# Nanobody designs against a Chloroflexota peroxiredoxin

The target is a thioredoxin-dependent peroxiredoxin from a Chloroflexota bacterium.

Target sequence: MQTLKVGDPAPEFTLPDENGNPVSLADFRGKRIVLFFYPRDNTPGCTAQACGFRDEFAVIQDKNAVVLGVSGQGAKSHQSFKAKHSLPFPLLSDEDHSVSVKYGVWGEKRFMGRLITNRSHFVIGPDGKLEDVQVGVSPGDSVKLAVSTIRGQTKVSG

Starting nanobody, numbered sequentially along the chain: EVQLQASGGGLVQAGGSLRLSCAASGSGLDIIYKAWYRQSPGKERELVAKSFGLSTTYADSVKGRFTISNDAAKNTVDLQMNSLKPEDTAVYYCNAQVADPFSDTDEVYDVWGQGTQVTVSS

Structure prediction before any mutation:
Amino acid sequence: MQTLKVGDPAPEFTLPDENGNPVSLADFRGKRIVLFFYPRDNTPGCTAQACGFRDEFAVIQDKNAVVLGVSGQGAKSHQSFKAKHSLPFPLLSDEDHSVSVKYGVWGEKRFMGRLITNRSHFVIGPDGKLEDVQVGVSPGDSVKLAVSTIRGQTKVSG
Amino acid sequence: EVQLQASGGGLVQAGGSLRLSCAASGSGLDIIYKAWYRQSPGKERELVAKSFGLSTTYADSVKGRFTISNDAAKNTVDLQMNSLKPEDTAVYYCNAQVADPFSDTDEVYDVWGQGTQVTVSS
């Protein structure tokens, strides 16, 4: 059982985007990445998470960072989800969940007896190392924490 | 199932402050946003504040005086109430909008905590 933590190298991957083009983690060396995993296109929670990142997209880009979304659905579903909500970032298809397993977000979380992706995000630094790891995170908390990390602020308890 | 537990109410003099806290527990559903509502006797329940990510919304009557804050680590949403007035007297309810994490419908519904009484004396 693999649990990723801040400072670990992010597991490598290559996944097709909504247009079928391969997208590799290595393509983004030198940039910071918000990589988020969500259970299913068009559910209210996944829509809220994706739209939350869309609404913060200008701030994220200003910090030389990119956003990548990952779910188990194929390119056509992602194209529709992206168009419906004007999502300005790639949606990657992990149909066999092999990348989700590497990130520790597939294999345990269930809803109504069915395995589902454990909603998560990973902020990956320009050097390929993890800077924020949130597994089992709500849509709103994901957006808040990822953007906080992008801005270089860590919220102090208190 | 998602459950909400509110606390922090009480009696305070006008001009004073209170902090309400709402702890969320349970599993299986997505929590979309969290909010505070209030209800005075004989009136309908009204939105006080709601929070999603970095976005917050406030009722005009409390803007500048109340602050909603979300603590992801404690899984709580708090309402800091400053410059309290007698008209803020109400039962305050914590609310979460929730949804099925896997269904592709737009269906959402509300979960409510038990109320906590806030009384502001003149």

All structures and effects of sequence changes here are inferred from computer predictions, not measured.

## Threonine 105 to serine

The binder's Thr105, in CDR3, grazes the target's Asn42, Thr43 and Pro44. Is predicted binding gained or reduced with serine here?

Neither; it is essentially unchanged. Ser105 brushes only Pro44, and the missing methyl group probably contributed little. The starting design remains the reference, the best so far.

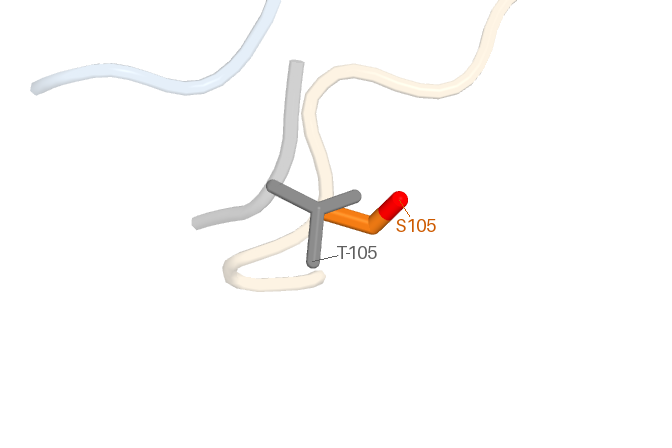
Threonine 105 to serine, with no target residue near enough to draw; close-ups show old side chains gray, new ones orange and target residues blue. Throughout, dashed lines are the polar contacts of just the one model drawn; the text goes by what most predictions agree on, which may be fewer bonds.

## Glycine 53 to alanine

Gly53, in CDR2, makes faint contact with the target's Gly140 and Lys144. Does alanine give the target a stronger predicted partner?

Yes, a stronger one. Ala53 rests against Gly140 and Val143 on a target helix, where its methyl group likely fills a small nonpolar gap. This swap joins the reference.

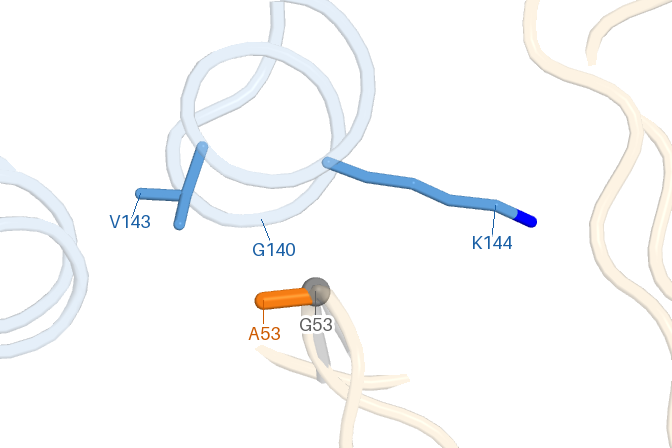
Glycine 53 to alanine, beside the target's Gly140, Val143 and Lys144.

## Phenylalanine 102 to glycine, aspartate 104 to glutamate

In CDR3, Phe102 lies against the target's Pro39, Arg40, Arg114 and Ile116, with a backbone hydrogen bond to Arg40, a residue that Asp104 only skims. With both swaps, would modelled binding get stronger?

No, it would weaken. Gly102 offers only a backbone hydrogen bond to Arg114, while Glu104 leans on Arg40. Losing the ring's packing is a plausible cause, though the swaps are not separated. Neither is kept.

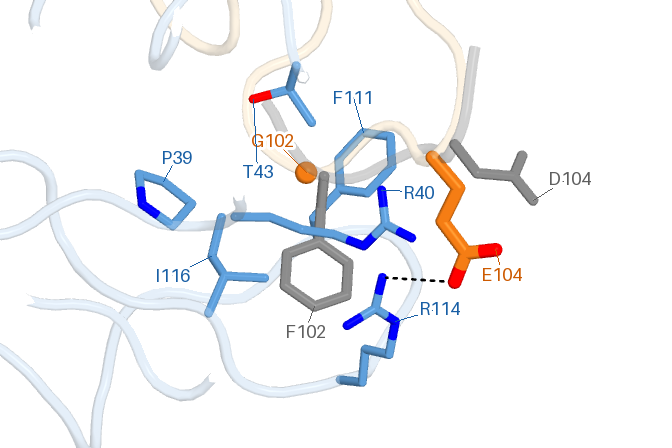
Phenylalanine 102 to glycine and aspartate 104 to glutamate, with the target's Pro39, Arg40, Arg114 and Ile116.

## Phenylalanine 52 to tyrosine, phenylalanine 102 to glutamine

Phe52, in CDR2, sits against the target's helical Ala48, Pro139 and Gly140, while Phe102 covers the patch around Arg40 and Ile116. Do these swaps leave predicted binding increased, decreased or unchanged?

Greatly decreased. The binder cannot be placed reliably, so its new contacts are unknown. Both swaps bring polar groups to packing positions, and either could be responsible. The reference stands.

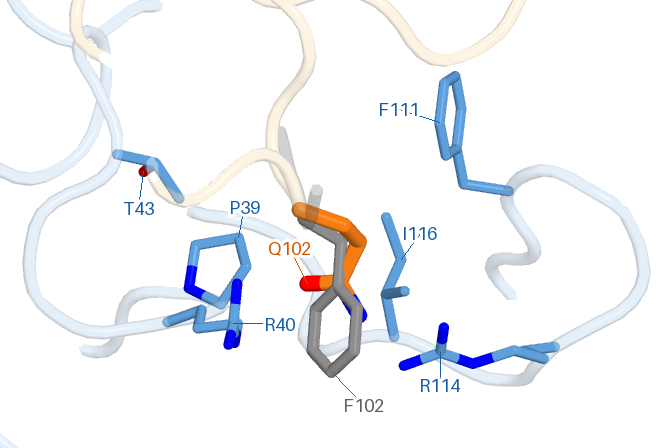
Phenylalanine 102 to glutamine, with the target's Pro39, Arg40, Arg114 and Ile116.

## Serine 103 to glycine

Ser103, in CDR3, lightly touches the target's Arg40 and Thr43. Suppose it were glycine: would the design be a poorer binder in the model?

No, about as good as before. Gly103 brushes Asn42, Thr43 and Pro44, the binder's Phe102 reaches the target's Phe111, and Thr105 hydrogen-bonds to the target's Asn42. Extra flexibility may offset these gains. The swap is left behind.

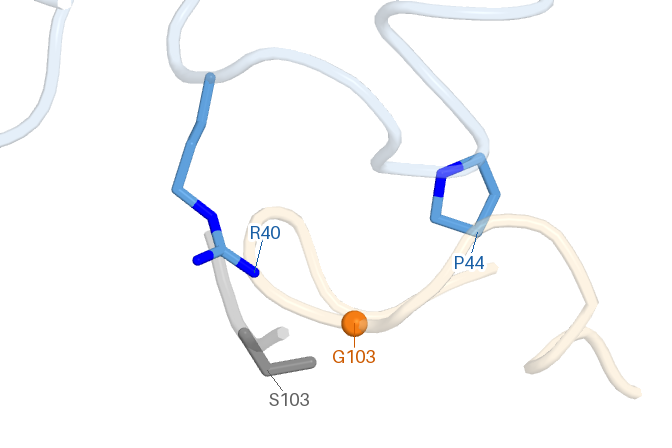
Serine 103 to glycine, near the target's Arg40 and Pro44.

## Phenylalanine 102 to proline, aspartate 106 to arginine

Phe102 spans the target's Pro39, Arg40, Arg114 and Ile116, whereas Asp106, also in CDR3, just grazes Asn42 and Pro44. Is computed binding gained or reduced with this pair?

Reduced. Pro102 retains only Pro39, and Arg106 stays peripheral. The binder's Leu29 also loses the target's Phe111, and its Pro101 loses Ile116. Proline may reshape the loop, but the charge reversal could contribute too. Both swaps are dropped.

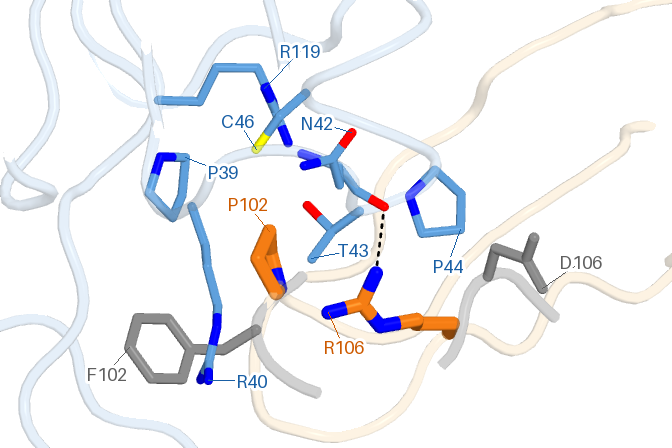
Phenylalanine 102 to proline and aspartate 106 to arginine, with the target's Pro39, Arg40, Asn42 and Pro44.

## Aspartate 30 to serine

Asp30, in CDR1, rests on the target's Gly45 and forms a salt bridge with Arg119. Does serine make a stronger predicted partner than the reference?

No, a much weaker one. Ser30 hydrogen-bonds to Arg119 but gives up the charge pairing and the Gly45 contact. In CDR3, Phe102 gains the target's Phe111 while Pro101 loses Ile116. A neutral hydroxyl appears to be a poor substitute for a carboxylate facing arginine, and Asp30 stays.

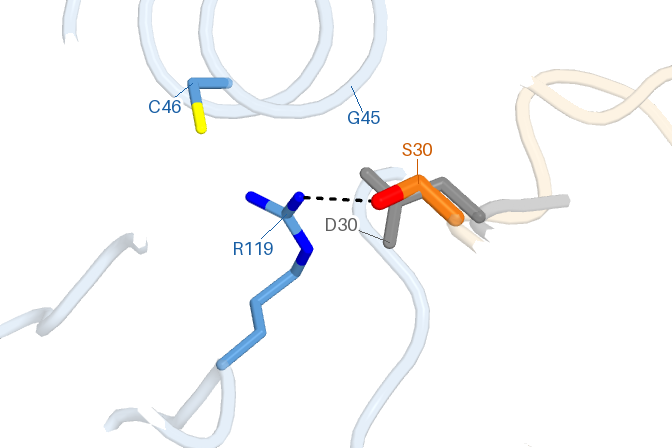
Aspartate 30 to serine, with the target's Gly45, Cys46 and Arg119.

## Proline 101 to tyrosine

Pro101, in CDR3, nestles against the target's Phe111 and Ile116. If the binder carried tyrosine here, would its expected binding get stronger?

No, it would weaken sharply. Tyr101 keeps Ile116 and both packs against and hydrogen-bonds to Lys109, but it and the binder's Leu29 lose Phe111. Proline's compact, rigid ring probably suits this hydrophobic spot better, and it is retained.

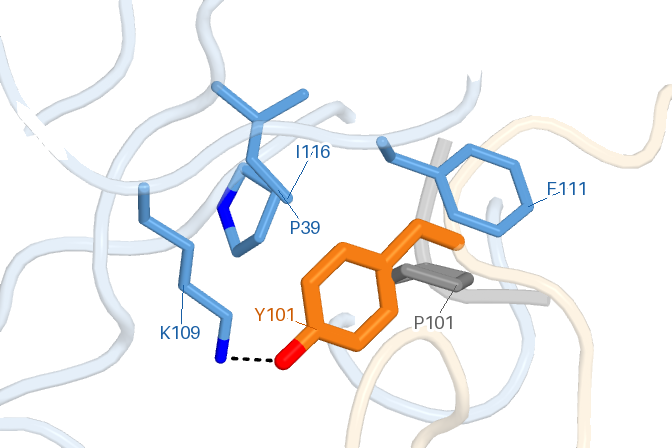
Proline 101 to tyrosine, among the target's Pro39, Lys109, Phe111 and Ile116.

## Leucine 29 to tyrosine, phenylalanine 102 to leucine

Leu29, in CDR1, touches the target's Phe111, and Phe102 occupies the loop patch of Pro39, Arg40, Arg114 and Ile116. How would you classify predicted binding after both swaps: increased, decreased or unchanged?

Increased. Tyr29 still meets Phe111, now as an aromatic partner. Leu102 gives up Pro39 and Arg114 but preserves the packing on Arg40 and Ile116 and the backbone hydrogen bond to Arg40. Either may fit better, and the credit cannot be divided. Both enter the reference.

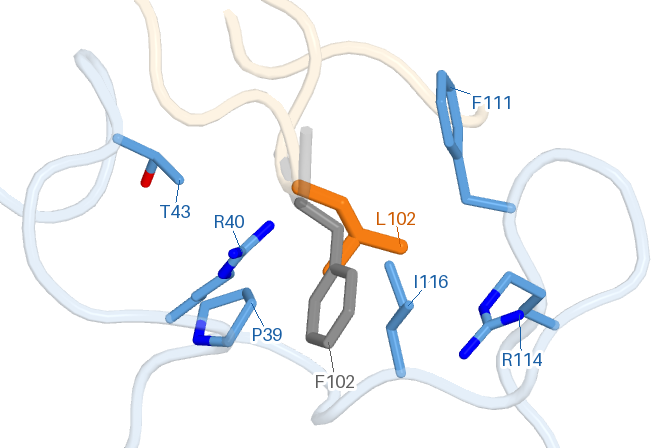
Phenylalanine 102 to leucine, with the target's Pro39, Arg40, Arg114 and Ile116.

## Threonine 56 to alanine, aspartate 100 to proline

Thr56, in CDR2, has no lasting contact with the target, while Asp100, in CDR3, lies against its Phe111. Suppose both swaps were present: would the modelled binder be poorer?

No, better. Ala56 makes no lasting contact either, and Pro100 stays on Phe111. The binder's Leu102 now reaches Phe111 too, and Ser103 gains a backbone hydrogen bond to the target's Arg40. Proline may stiffen the loop and suit an aromatic neighbor better than a charge does, though Ala56 could help indirectly. Both are carried forward.

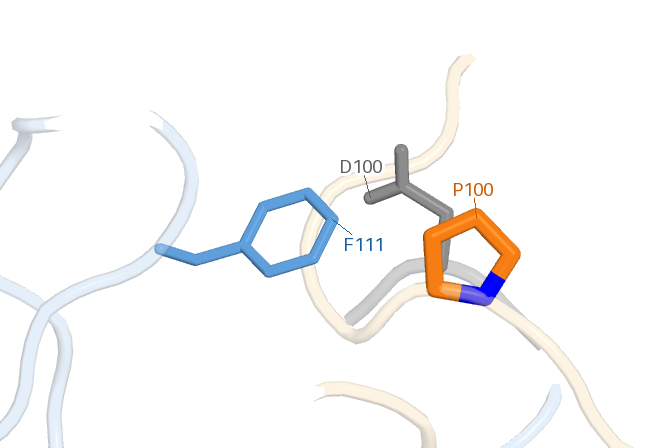
Aspartate 100 to proline, beside the target's Phe111.

## Threonine 105 to serine, on the current reference

Thr105 now skims the target's Asn42 and Pro44. Is predicted binding gained or reduced with serine in this setting?

Neither; it stays about level. Ser105 makes the same light contacts, again suggesting that the methyl group matters little. The reference keeps threonine.

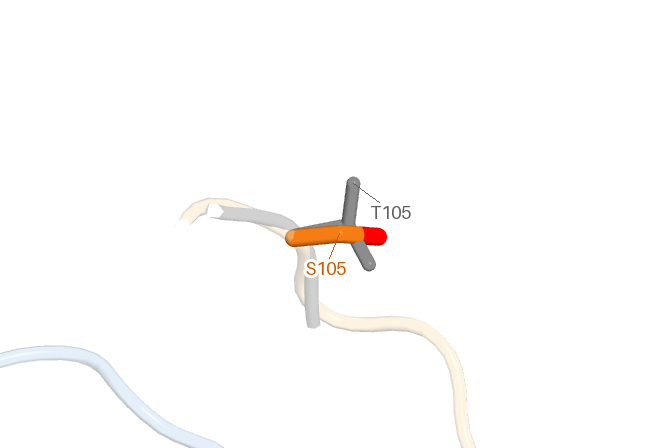
Threonine 105 to serine, with no target residue close enough to show.

## Proline 101 to isoleucine, leucine 102 to valine

Pro101 and Leu102 both press on the target's Phe111 and Ile116, and Leu102 also meets Arg40. Do these swaps give the target a stronger computed partner?

No, a far weaker one. Ile101 only brushes Pro39, Thr43, Lys109 and Ile116, and Val102 holds just Phe111. The binder's Tyr29 and Pro100 lose Phe111, although its Ile32 gains the target's Ala48. The pair seems to disturb the loop's fit despite being hydrophobic, and neither swap is kept.

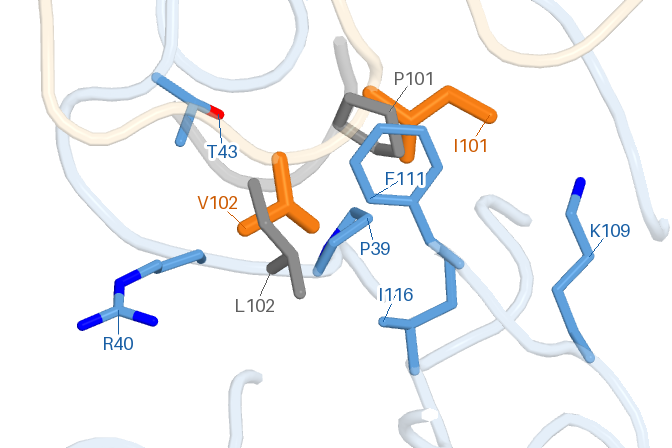
Proline 101 to isoleucine and leucine 102 to valine, with the target's Arg40, Lys109, Phe111 and Ile116.

## Alanine 53 to aspartate

Ala53 is tucked against the target's Gly140 and Val143. With aspartate here, would predicted binding get stronger?

No, it would fall steeply, and no dependable binding arrangement emerges. A carboxylate is probably costly to bury in this small nonpolar space. Alanine stays.

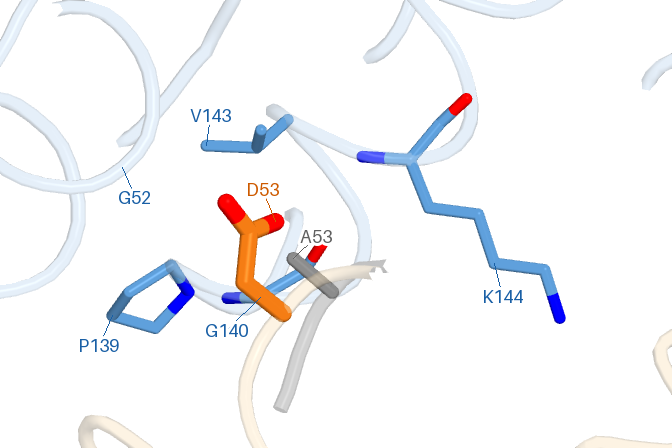
Alanine 53 to aspartate, laid onto the earlier design's pose beside the target's Gly140, Val143 and Lys144.

## Alanine 53 to valine, leucine 102 to tryptophan

Ala53 contacts the target's Gly140 and Val143, and Leu102 contacts Arg40, Phe111 and Ile116. With both enlarged, is modelled binding increased, decreased or unchanged?

Decreased. Val53 keeps the same neighbors, while Trp102 trades Phe111 for Arg114. The binder's Phe52 loses the target's Ala48, Pro139 and Gly140, although Asp30 gains Pro139 and Leu54 gains Val143. Extra bulk at either position may shift the binder and unseat Phe52. The reference is unchanged.

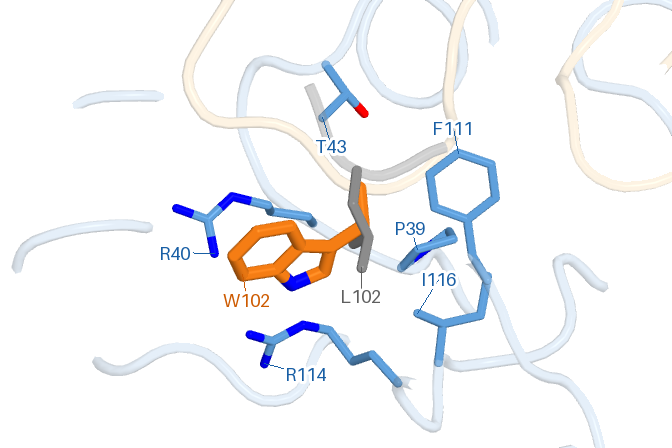
Leucine 102 to tryptophan, with the target's Arg40, Phe111, Arg114 and Ile116.

## Phenylalanine 52 to tryptophan

Phe52 rests on the target's Ala48, Pro139 and Gly140. Suppose it were tryptophan: would the design be a poorer predicted binder?

Yes, a poorer one. Trp52 touches the same residues, so the contacts do not explain the decline. The swap is not kept.

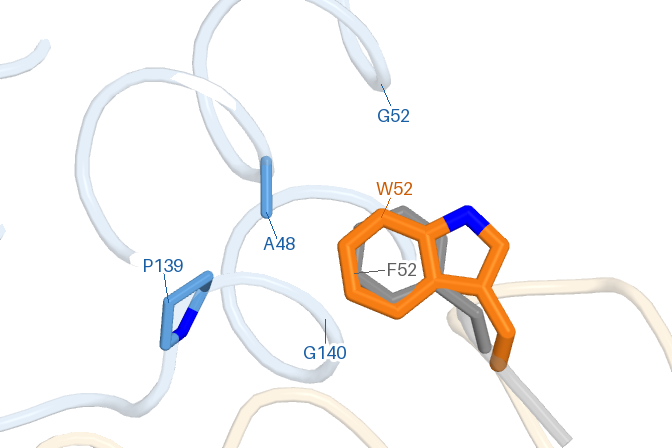
Phenylalanine 52 to tryptophan, with the target's Ala48, Gly52, Pro139 and Gly140.

## Which design comes out best?

The best design carries leucine 29 to tyrosine, glycine 53 to alanine, threonine 56 to alanine, aspartate 100 to proline and phenylalanine 102 to leucine. It is predicted to bind far better than the start, with a confidently modelled interface.

Final sequence: EVQLQASGGGLVQAGGSLRLSCAASGSGYDIIYKAWYRQSPGKERELVAKSFALSATYADSVKGRFTISNDAAKNTVDLQMNSLKPEDTAVYYCNAQVAPPLSDTDEVYDVWGQGTQVTVSS

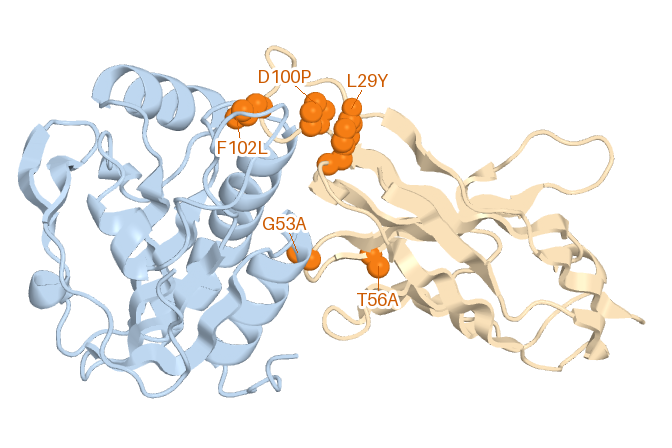
The final complex, with the target pale blue, the binder pale orange and side chains that differ from the start as orange spheres.

## What does this target want from a binder?

On the target's helices, the predictions favor closely fitted nonpolar side chains: the binder's Phe52 against Ala48, Pro139 and Gly140, and the small Ala53 against Gly140 and Val143. On the target's loops, they favor an acidic Asp30 opposite Arg119, and a cluster of Tyr29, Pro100, Pro101 and Leu102 around Phe111, with the latter two also covering Ile116. Of that cluster, only Pro101 is tested by a single swap.

Other modelled contacts go untested on their own. The binder's Leu54 meets the target's Glu56, Lys144 and Val147, and framework Asn70 hydrogen-bonds to Asp141 and Lys144. Ala72 rests on Asp141, Ala99 and Val108 flank Pro44, and Asp104 forms a salt bridge with Arg40.

The predictions tolerate glycine at binder position 103 and serine at 105. They argue against losing the charge at 30, adding a negative one at 53, enlarging the ring at 52 or replacing Pro101. Designs with glycine, glutamine, proline, valine or tryptophan at 102 also fare worse, though each carries a second swap. Overall, the predictions favor a snug fit over added bulk.